Q: What are the target and the starting design, and how does the design sit?

A: The target is a bacterial PemK-like protein, or possibly one domain of it: MTISQSQRRPALVIATLEGDDVILCQITSKTIKDNYSISIDDRDFETGSLKQPSNIRPNRLFTADSHIILYRIGNLTKIKINAIIGKVIEIIRK

The starting binder is a nanobody: QVQLQESGGGLVQAGGSLRLSCAASGNTYGFDSIGWYRQAPGKEREFVAAIYSLGSTEYADSVKGRFTISRDNAKNTVYLQMNSLKPEDTAVYYCASLDYNYWGQGTQVTVSS

Predicted starting complex, target first:
């Protein structure tokens, strides 16, 4: 699972699909007032970094063509990846 | 910022039980999803159990059926009930906010054979 730059905003690549499609999770540096947001900062990266602390939004998933991805920013730690996946699964099964 | 404090560790014989507590102090904003991790000497920190904001739980395969994670919202505390303990459960146990990067200092659990 990687954070990649798409257009003008970073996003988390949760999964790759057959063909050229990916499932993405929104990332924002804005303060989020909901029960779903997971914060990330430099401590959550195995490789790479973000310019500023940000929030992953497990409730904002979307599918897109991988061509919108400009480059990879970095890779999250296994601990953070598992936390994000667990929250996504919890939301979906609710 | 939430601050997390583990307690309840100690020395126990194999087959015994312990209950760990993860208490939140200060701002409880980051206490919605809590995970337990453990680290034995010379090993990487590994996932043990998690309780998520909507109440669902997750367990590592090695502890399923023996460990139970629970939450008491009135006390801002998450518990890890550890039953049927084995020597391989010996480690420092950490609780962490899964939504934020807040970690406790850890509590030692030692299981003697």
């Amino acid at each position: 699972m990687t954070i990649s730059q798409s257009q003008r905003r970073p996003a988390l690549v949760i999964a790759t699909l057959e063909g050229d499609d990916v499932i993405l999770c929104q990332i924002t540096s804005k303060t989020i007032k909901d029960n779903y947001s997971i914060s990330i900062d430099d401590r959550d990266f195995e490789t790479g970094s973000l310019k500023q602390p940000s929030n992953i939004r497990p409730n904002r998933l979307f599918t897109a063509d991988s061509h919108i991805i400009l480059y990879r920013i970095g890779n999250l730690t296994k601990i953070k990846i598992n936390a994000i996946i667990g929250k996504v699964i919890e939301i979906i099964r609710k | 910022q939430v601050q997390l404090q583990e307690s309840g560790g100690g020395l126990v014989q194999a087959g015994g039980s312990l209950r760990l507590s993860c208490a939140a102090s200060g701002n409880t904003y980051g206490f919605d999803s809590i995970g337990w991790y453990r680290q034995a000497p010379g090993k990487e920190r590994e996932f043990v159990a998690a309780i998520y904001s909507l109440g669902s739980t997750e367990y590592a395969d090695s502890v399923k059926g023996r460990f139970t994670i629970s939450r008491d919202n009135a006390k801002n505390t998450v518990y890890l009930q550890m039953n049927s303990l084995k020597p391989e459960d010996t480690a420092v146990y950490y609780c962490a906010s899964l939504d934020y990067n807040y970690w406790g200092q850890g509590t030692q659990v030692t299981v003697s054979s």

Residues are numbered sequentially along each chain, not by an antibody scheme. All structures and changes in binding here are computed, not measured. The starting nanobody has no reliable predicted position on the target.

Q: What does S to V at position 53, in CDR2, mean for binding?

A: Greatly enhanced predicted binding. The nanobody now settles in place, with V53 against G86 and E90 on a target helix. Glycine leaves a shallow patch that a compact, nonpolar valine plausibly fills better than serine. The edit is carried forward.

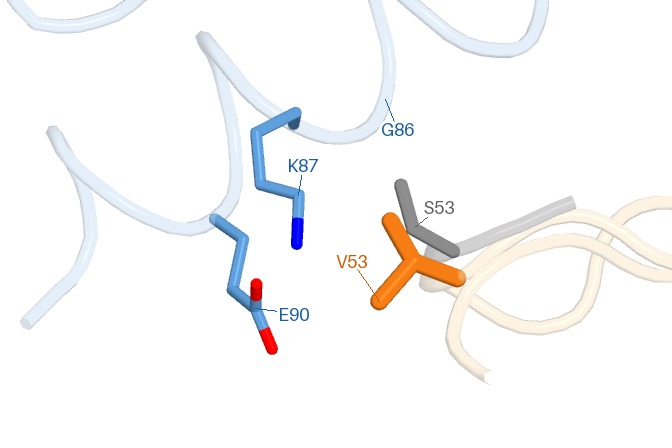
S to V at position 53 near target G86, K87 and E90, with the old binder laid onto the new pose, the old side chain gray, the new one orange and target residues blue. In every panel, a dashed line is a polar contact in that particular model; the description keeps to bonds found in a majority of the models.

Q: Is affinity likely to rise or fall with Y to F at position 29, in CDR1, and L to F at 54, in CDR2?

A: It is predicted to fall, so neither edit stays. Y29 rests on the target's loop residue N35, which F29 only grazes. L54 lies against target I89 and E90, while F54 shifts to I85, G86 and I89. Either the missing hydroxyl or the bulkier ring could be responsible.

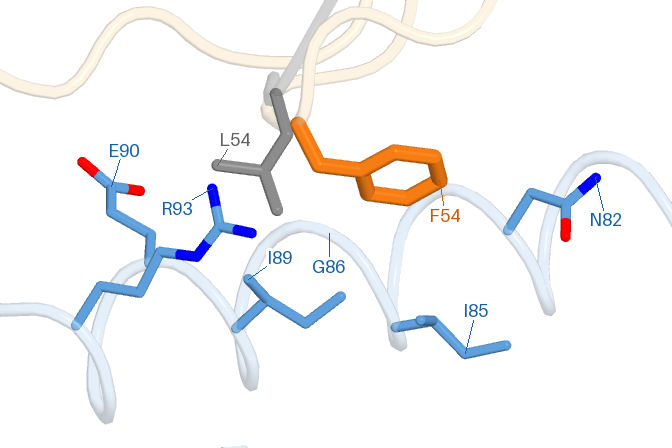
L to F at position 54, with target I85, G86, I89 and E90.

Q: Is the effect of D to L at position 99, in CDR3, positive, negative or null?

A: Essentially null in the prediction, and it is not adopted here. Both residues form a backbone-to-backbone hydrogen bond with S39 in a target strand, and leucine adds packing on target I38, A83 and K87. The binder's E58 also reaches target I79. However, the binder's D32 loses its salt bridge to target K87, along with an unfavorable approach to E90. Gains and losses may cancel.

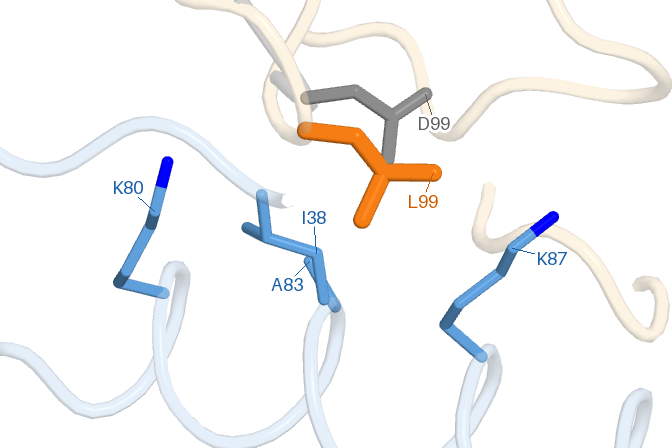
D to L at position 99, with target I38, K80, A83 and K87.

Q: Would L to Q at position 54 with D to L at 99 loosen or tighten the hold?

A: The modelled hold tightens, and both edits are kept. L99 makes the same contacts as before, and the binder's D32 again loses its salt bridge. Q54 touches target G86 and I89 where leucine touched I89 and E90, and the binder's V53 gains target K87. Since L99 alone is neutral, glutamine makes the difference, at least alongside L99. Its polar tip may suit a partly exposed spot.

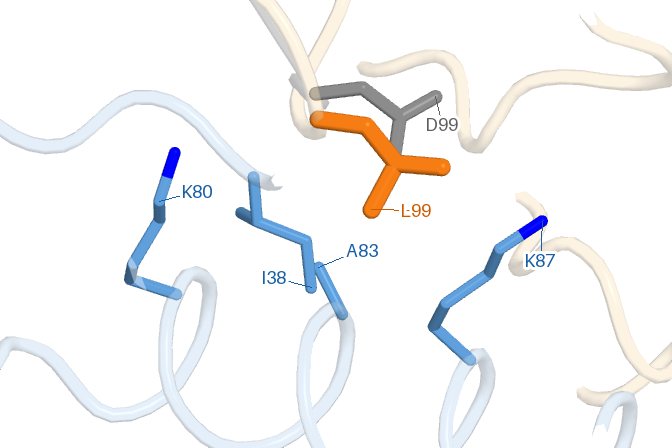
D to L at position 99 in this variant, with target I38, K80, A83 and K87.

Q: Against the best design so far, how do Y to L at position 29, Y to T at 52 and L to W at 99 fare?

A: A large predicted regression, with no dependable pose. The edits replace the binder's Y29 on target N35, Y52 on N82 and A83, and L99 between strand and helix. Threonine may be too short or tryptophan too large, but the variant cannot separate them.

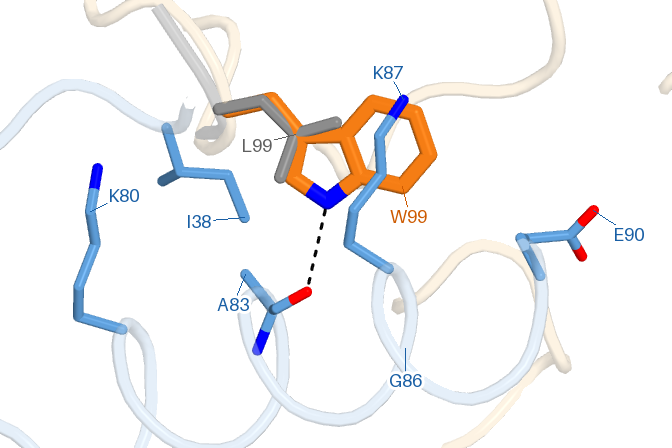
L to W at position 99, with target I38, A83, G86 and K87.

Q: What is the binding consequence of I to V at position 34, in CDR1?

A: Reduced predicted binding, so isoleucine stays. Neither residue touches the target consistently, and contacts do not explain the loss. This position usually faces a nanobody's core, so the smaller side chain may support the loops less well.

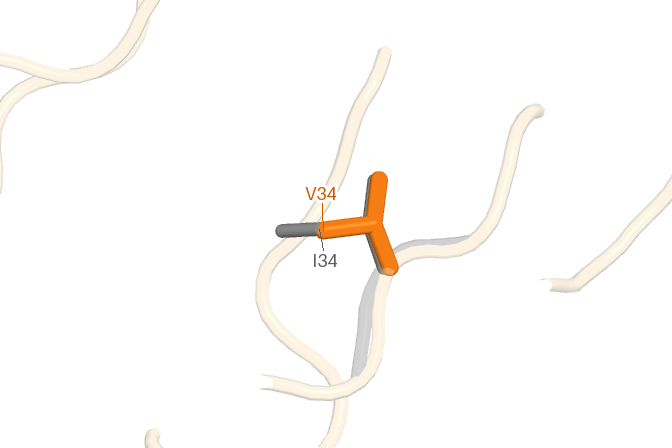
I to V at position 34, with no target residue close enough to draw.

Q: Does V to H at position 53 with N to Y at 101, in CDR3, gain or lose affinity?

A: It is predicted to lose a great deal, and the pose becomes uncertain. V53 fits against target G86, K87 and E90, while N101 hydrogen-bonds to target D41, D44 and K80. A ring could crowd the first site, and tyrosine probably cannot reproduce the small amide's bonds at the second.

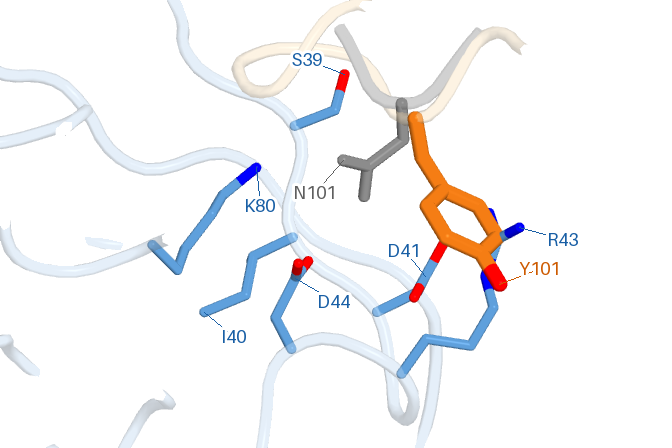
N to Y at position 101, laid onto the earlier design's pose, with target D41, D44 and K80.

Q: And the effect of Y to M at position 52 with V to H at 53?

A: Strongly negative in the prediction. M52 keeps tyrosine's contacts with target N82 and A83 and adds I79, but H53 loses valine's steady contact with the helix. The binder's Q54 lets go of G86 and I89, and its R45 nears the like-charged target R43. Histidine features in both of these setbacks, which casts suspicion on it, though it never appears alone.

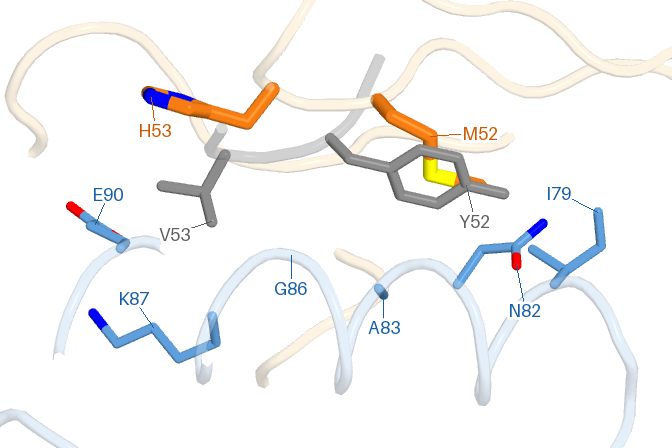
Y to M at position 52 and V to H at 53, with target I79, N82, A83, G86 and E90.

Q: What happens to the hold with F to G at position 31, Q to L at 54 and L to D at 99?

A: It is expected to weaken greatly, with no settled pose. The reversions replace Q54 on target G86 and I89, and L99 on I38, A83 and K87. Yet the first variant has a pose with L54 and D99, which points to G31. F31 has no lasting target contact, so glycine may act by making CDR1 too flexible.

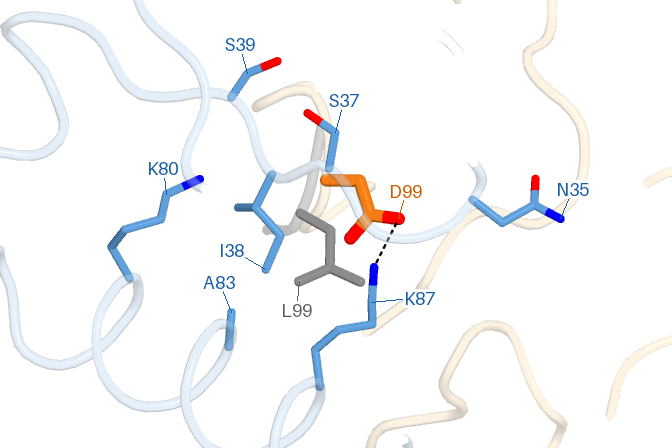
L to D at position 99, with target I38, S39, A83 and K87.

Q: Are Y to L at position 29, G to S at 30 and F to N at 31 an improvement or a regression?

A: A predicted improvement, and all three are carried forward. L29 gives up tyrosine's contact with target N35. S30 and N31 brush target E90 and K87, where their predecessors made no steady contact, and the binder's V53 loses G86. Such light contacts hardly explain the gain. CDR1 may take a more suitable shape, but no single edit can be credited.

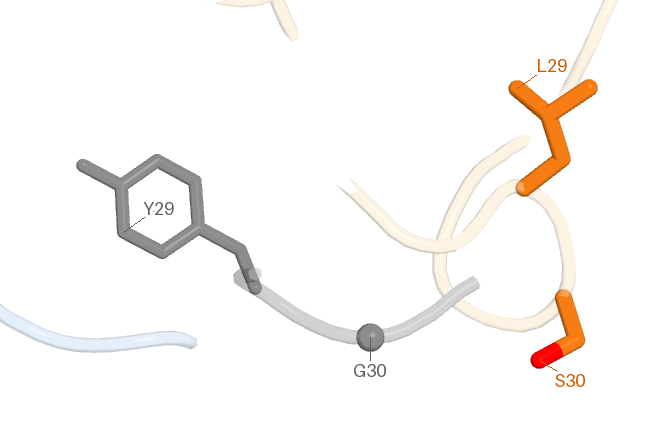
Y to L at position 29 and G to S at 30, with the old binder laid onto the new pose and no target residue close enough to draw.

Q: How does binding respond to S to A at position 30, Y to A at 52 and L to Y at 98, in CDR3?

A: Predicted binding is greatly reduced, and no trustworthy pose remains. S30 only skims target E90, but Y52 covers N82 and A83, and L98 rests on I79 while its backbone hydrogen-bonds to K80. Removing one ring may leave a gap, and adding another may crowd the helix.

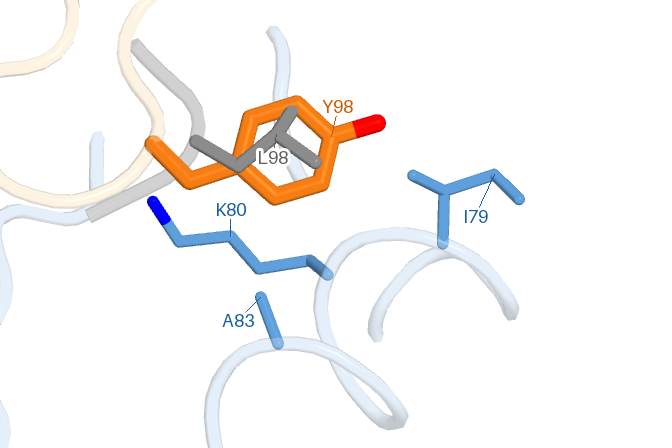
L to Y at position 98, laid onto the earlier design's pose, with target I79, K80 and A83.

Q: Which way does affinity go with S to K at position 30, S to Q at 33 and Y to F at 52?

A: Sharply down, by prediction. K30 loses serine's light touch on target E90. Q33 packs on target A83, which serine only grazes, and hydrogen-bonds to its backbone. F52 keeps N82 and A83 and adds I79. But the binder's V53 trades target K87 and E90 for G86, Q54 loses G86, and R45 approaches target R43. The new contacts may come at the cost of displacing CDR2.

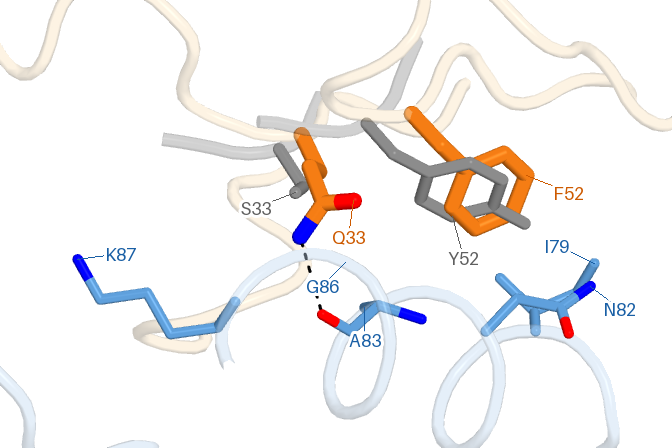
Y to F at position 52 and S to Q at 33, with target I79, N82, A83, G86 and K87.

Q: What is the net effect of Y to W at position 52, E to F at 58 and N to Q at 101?

A: Strongly negative in the model, which cannot place this variant reliably. Besides enlarging the ring that lies on target N82 and A83, it removes E58's salt bridge to target K78 and hydrogen bond to N82. It also lengthens the amide that bonds to target D41, D44 and K80. Any of these could matter.

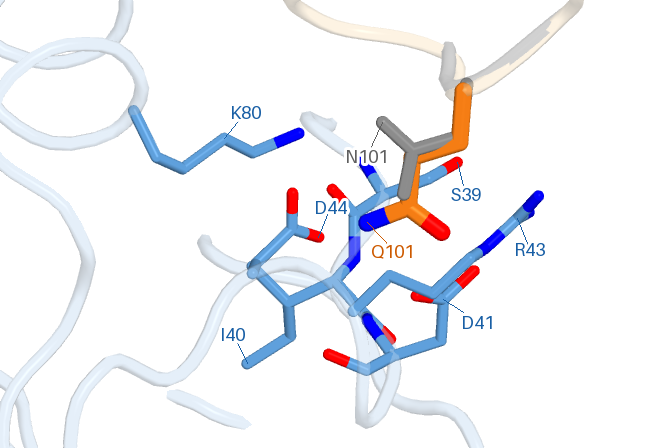
N to Q at position 101, laid onto the earlier design's pose, with target D41, D44 and K80.

Q: Would S to D at position 30 alter the hold?

A: The predicted hold stays about the same, and serine remains. Aspartate drops the faint contact with target E90, suggesting that it contributes little.

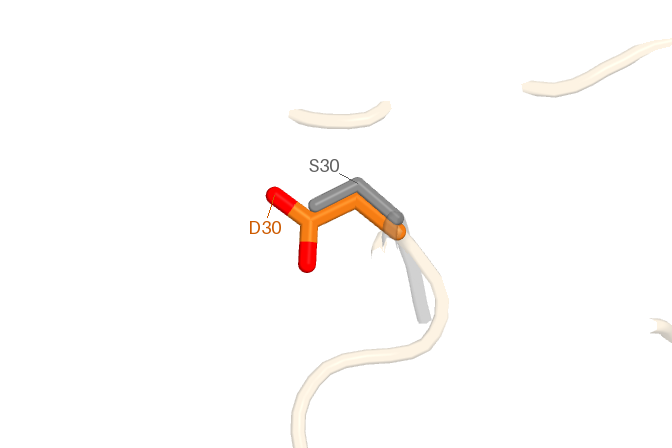
S to D at position 30, with no target residue close enough to draw.

Q: How do V to E at position 53, L to V at 99 and Y to N at 100 compare with the best design so far?

A: A predicted regression. E53 keeps target K87 and E90 and adds a salt bridge to K87, with a few contacts gained nearby. V99 retains target I38 and the S39 backbone bond but no longer reaches A83 or K87. N100 skims only S39, where tyrosine also brushes N35 and S37. The lost packing may outweigh the salt bridge.

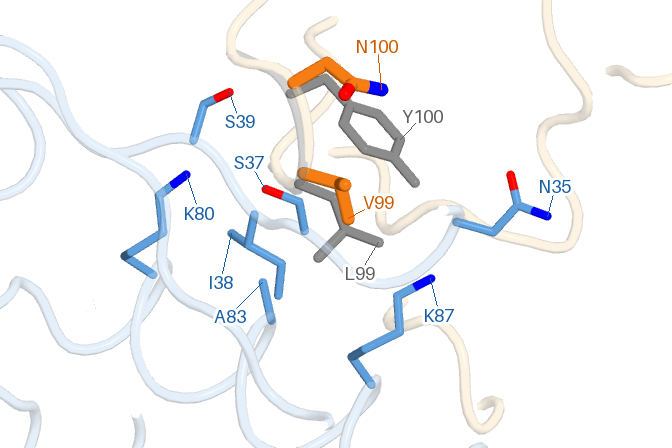
L to V at position 99 and Y to N at 100, with target N35, I38, S39, A83 and K87.

Q: What do S to Y at position 33 and L to I at 99 do to binding?

A: They greatly reduce predicted binding and leave the pose unresolved. S33 just touches target A83, so there may be no room for tyrosine. Isoleucine branches closer to the backbone than leucine and may span target I38, A83 and K87 less well.

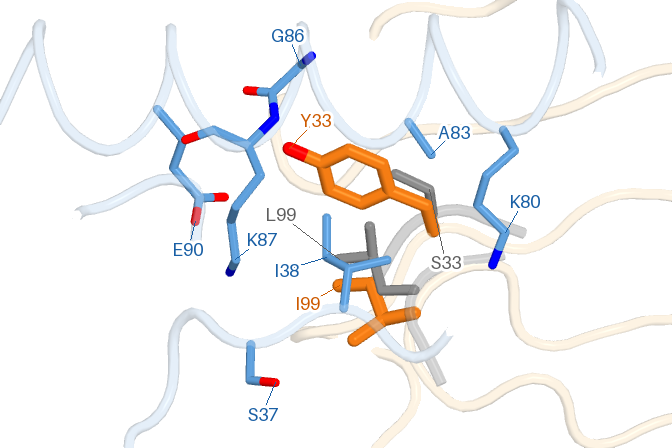
L to I at position 99 and S to Y at 33, with target I38, A83, G86 and K87.

Q: Which design is best overall?

A: The one carrying L29, S30, N31, V53, Q54 and L99. It has a confident modelled interface and is predicted to bind far better than the start.

Its sequence is: QVQLQESGGGLVQAGGSLRLSCAASGNTLSNDSIGWYRQAPGKEREFVAAIYVQGSTEYADSVKGRFTISRDNAKNTVYLQMNSLKPEDTAVYYCASLLYNYWGQGTQVTVSS

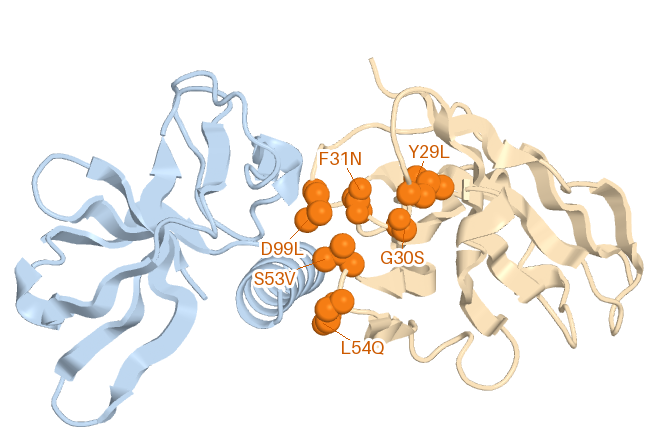
The final complex, with the target pale blue, the binder pale orange and side chains that differ from the start as orange spheres.

Q: What does this target want from a binder?

A: The predictions favor close packing along its helical surface from K78 to E90. Compact V53 meets target K87 and E90, polar Q54 lies over G86 and I89, Y52 covers N82 and A83, and F47 and L98 rest on I79. L99 links the helix to the I38 and S39 strand, though it is neutral as a lone edit. Polar anchors complete the interface: acidic E58 for target K78 and N82, and the short amide of N101 for D41, D44 and K80.

The predictions disfavor shrinking the binder's I34 and, less directly, glycine at 31. Variants that enlarge 33, put histidine at 53, or replace Y52, E58, L98, L99 or N101 also fare worse, but those edits come in groups, so each warning is tentative. Extra contacts alone do not ensure a predicted gain, especially when CDR2 slips from the helix.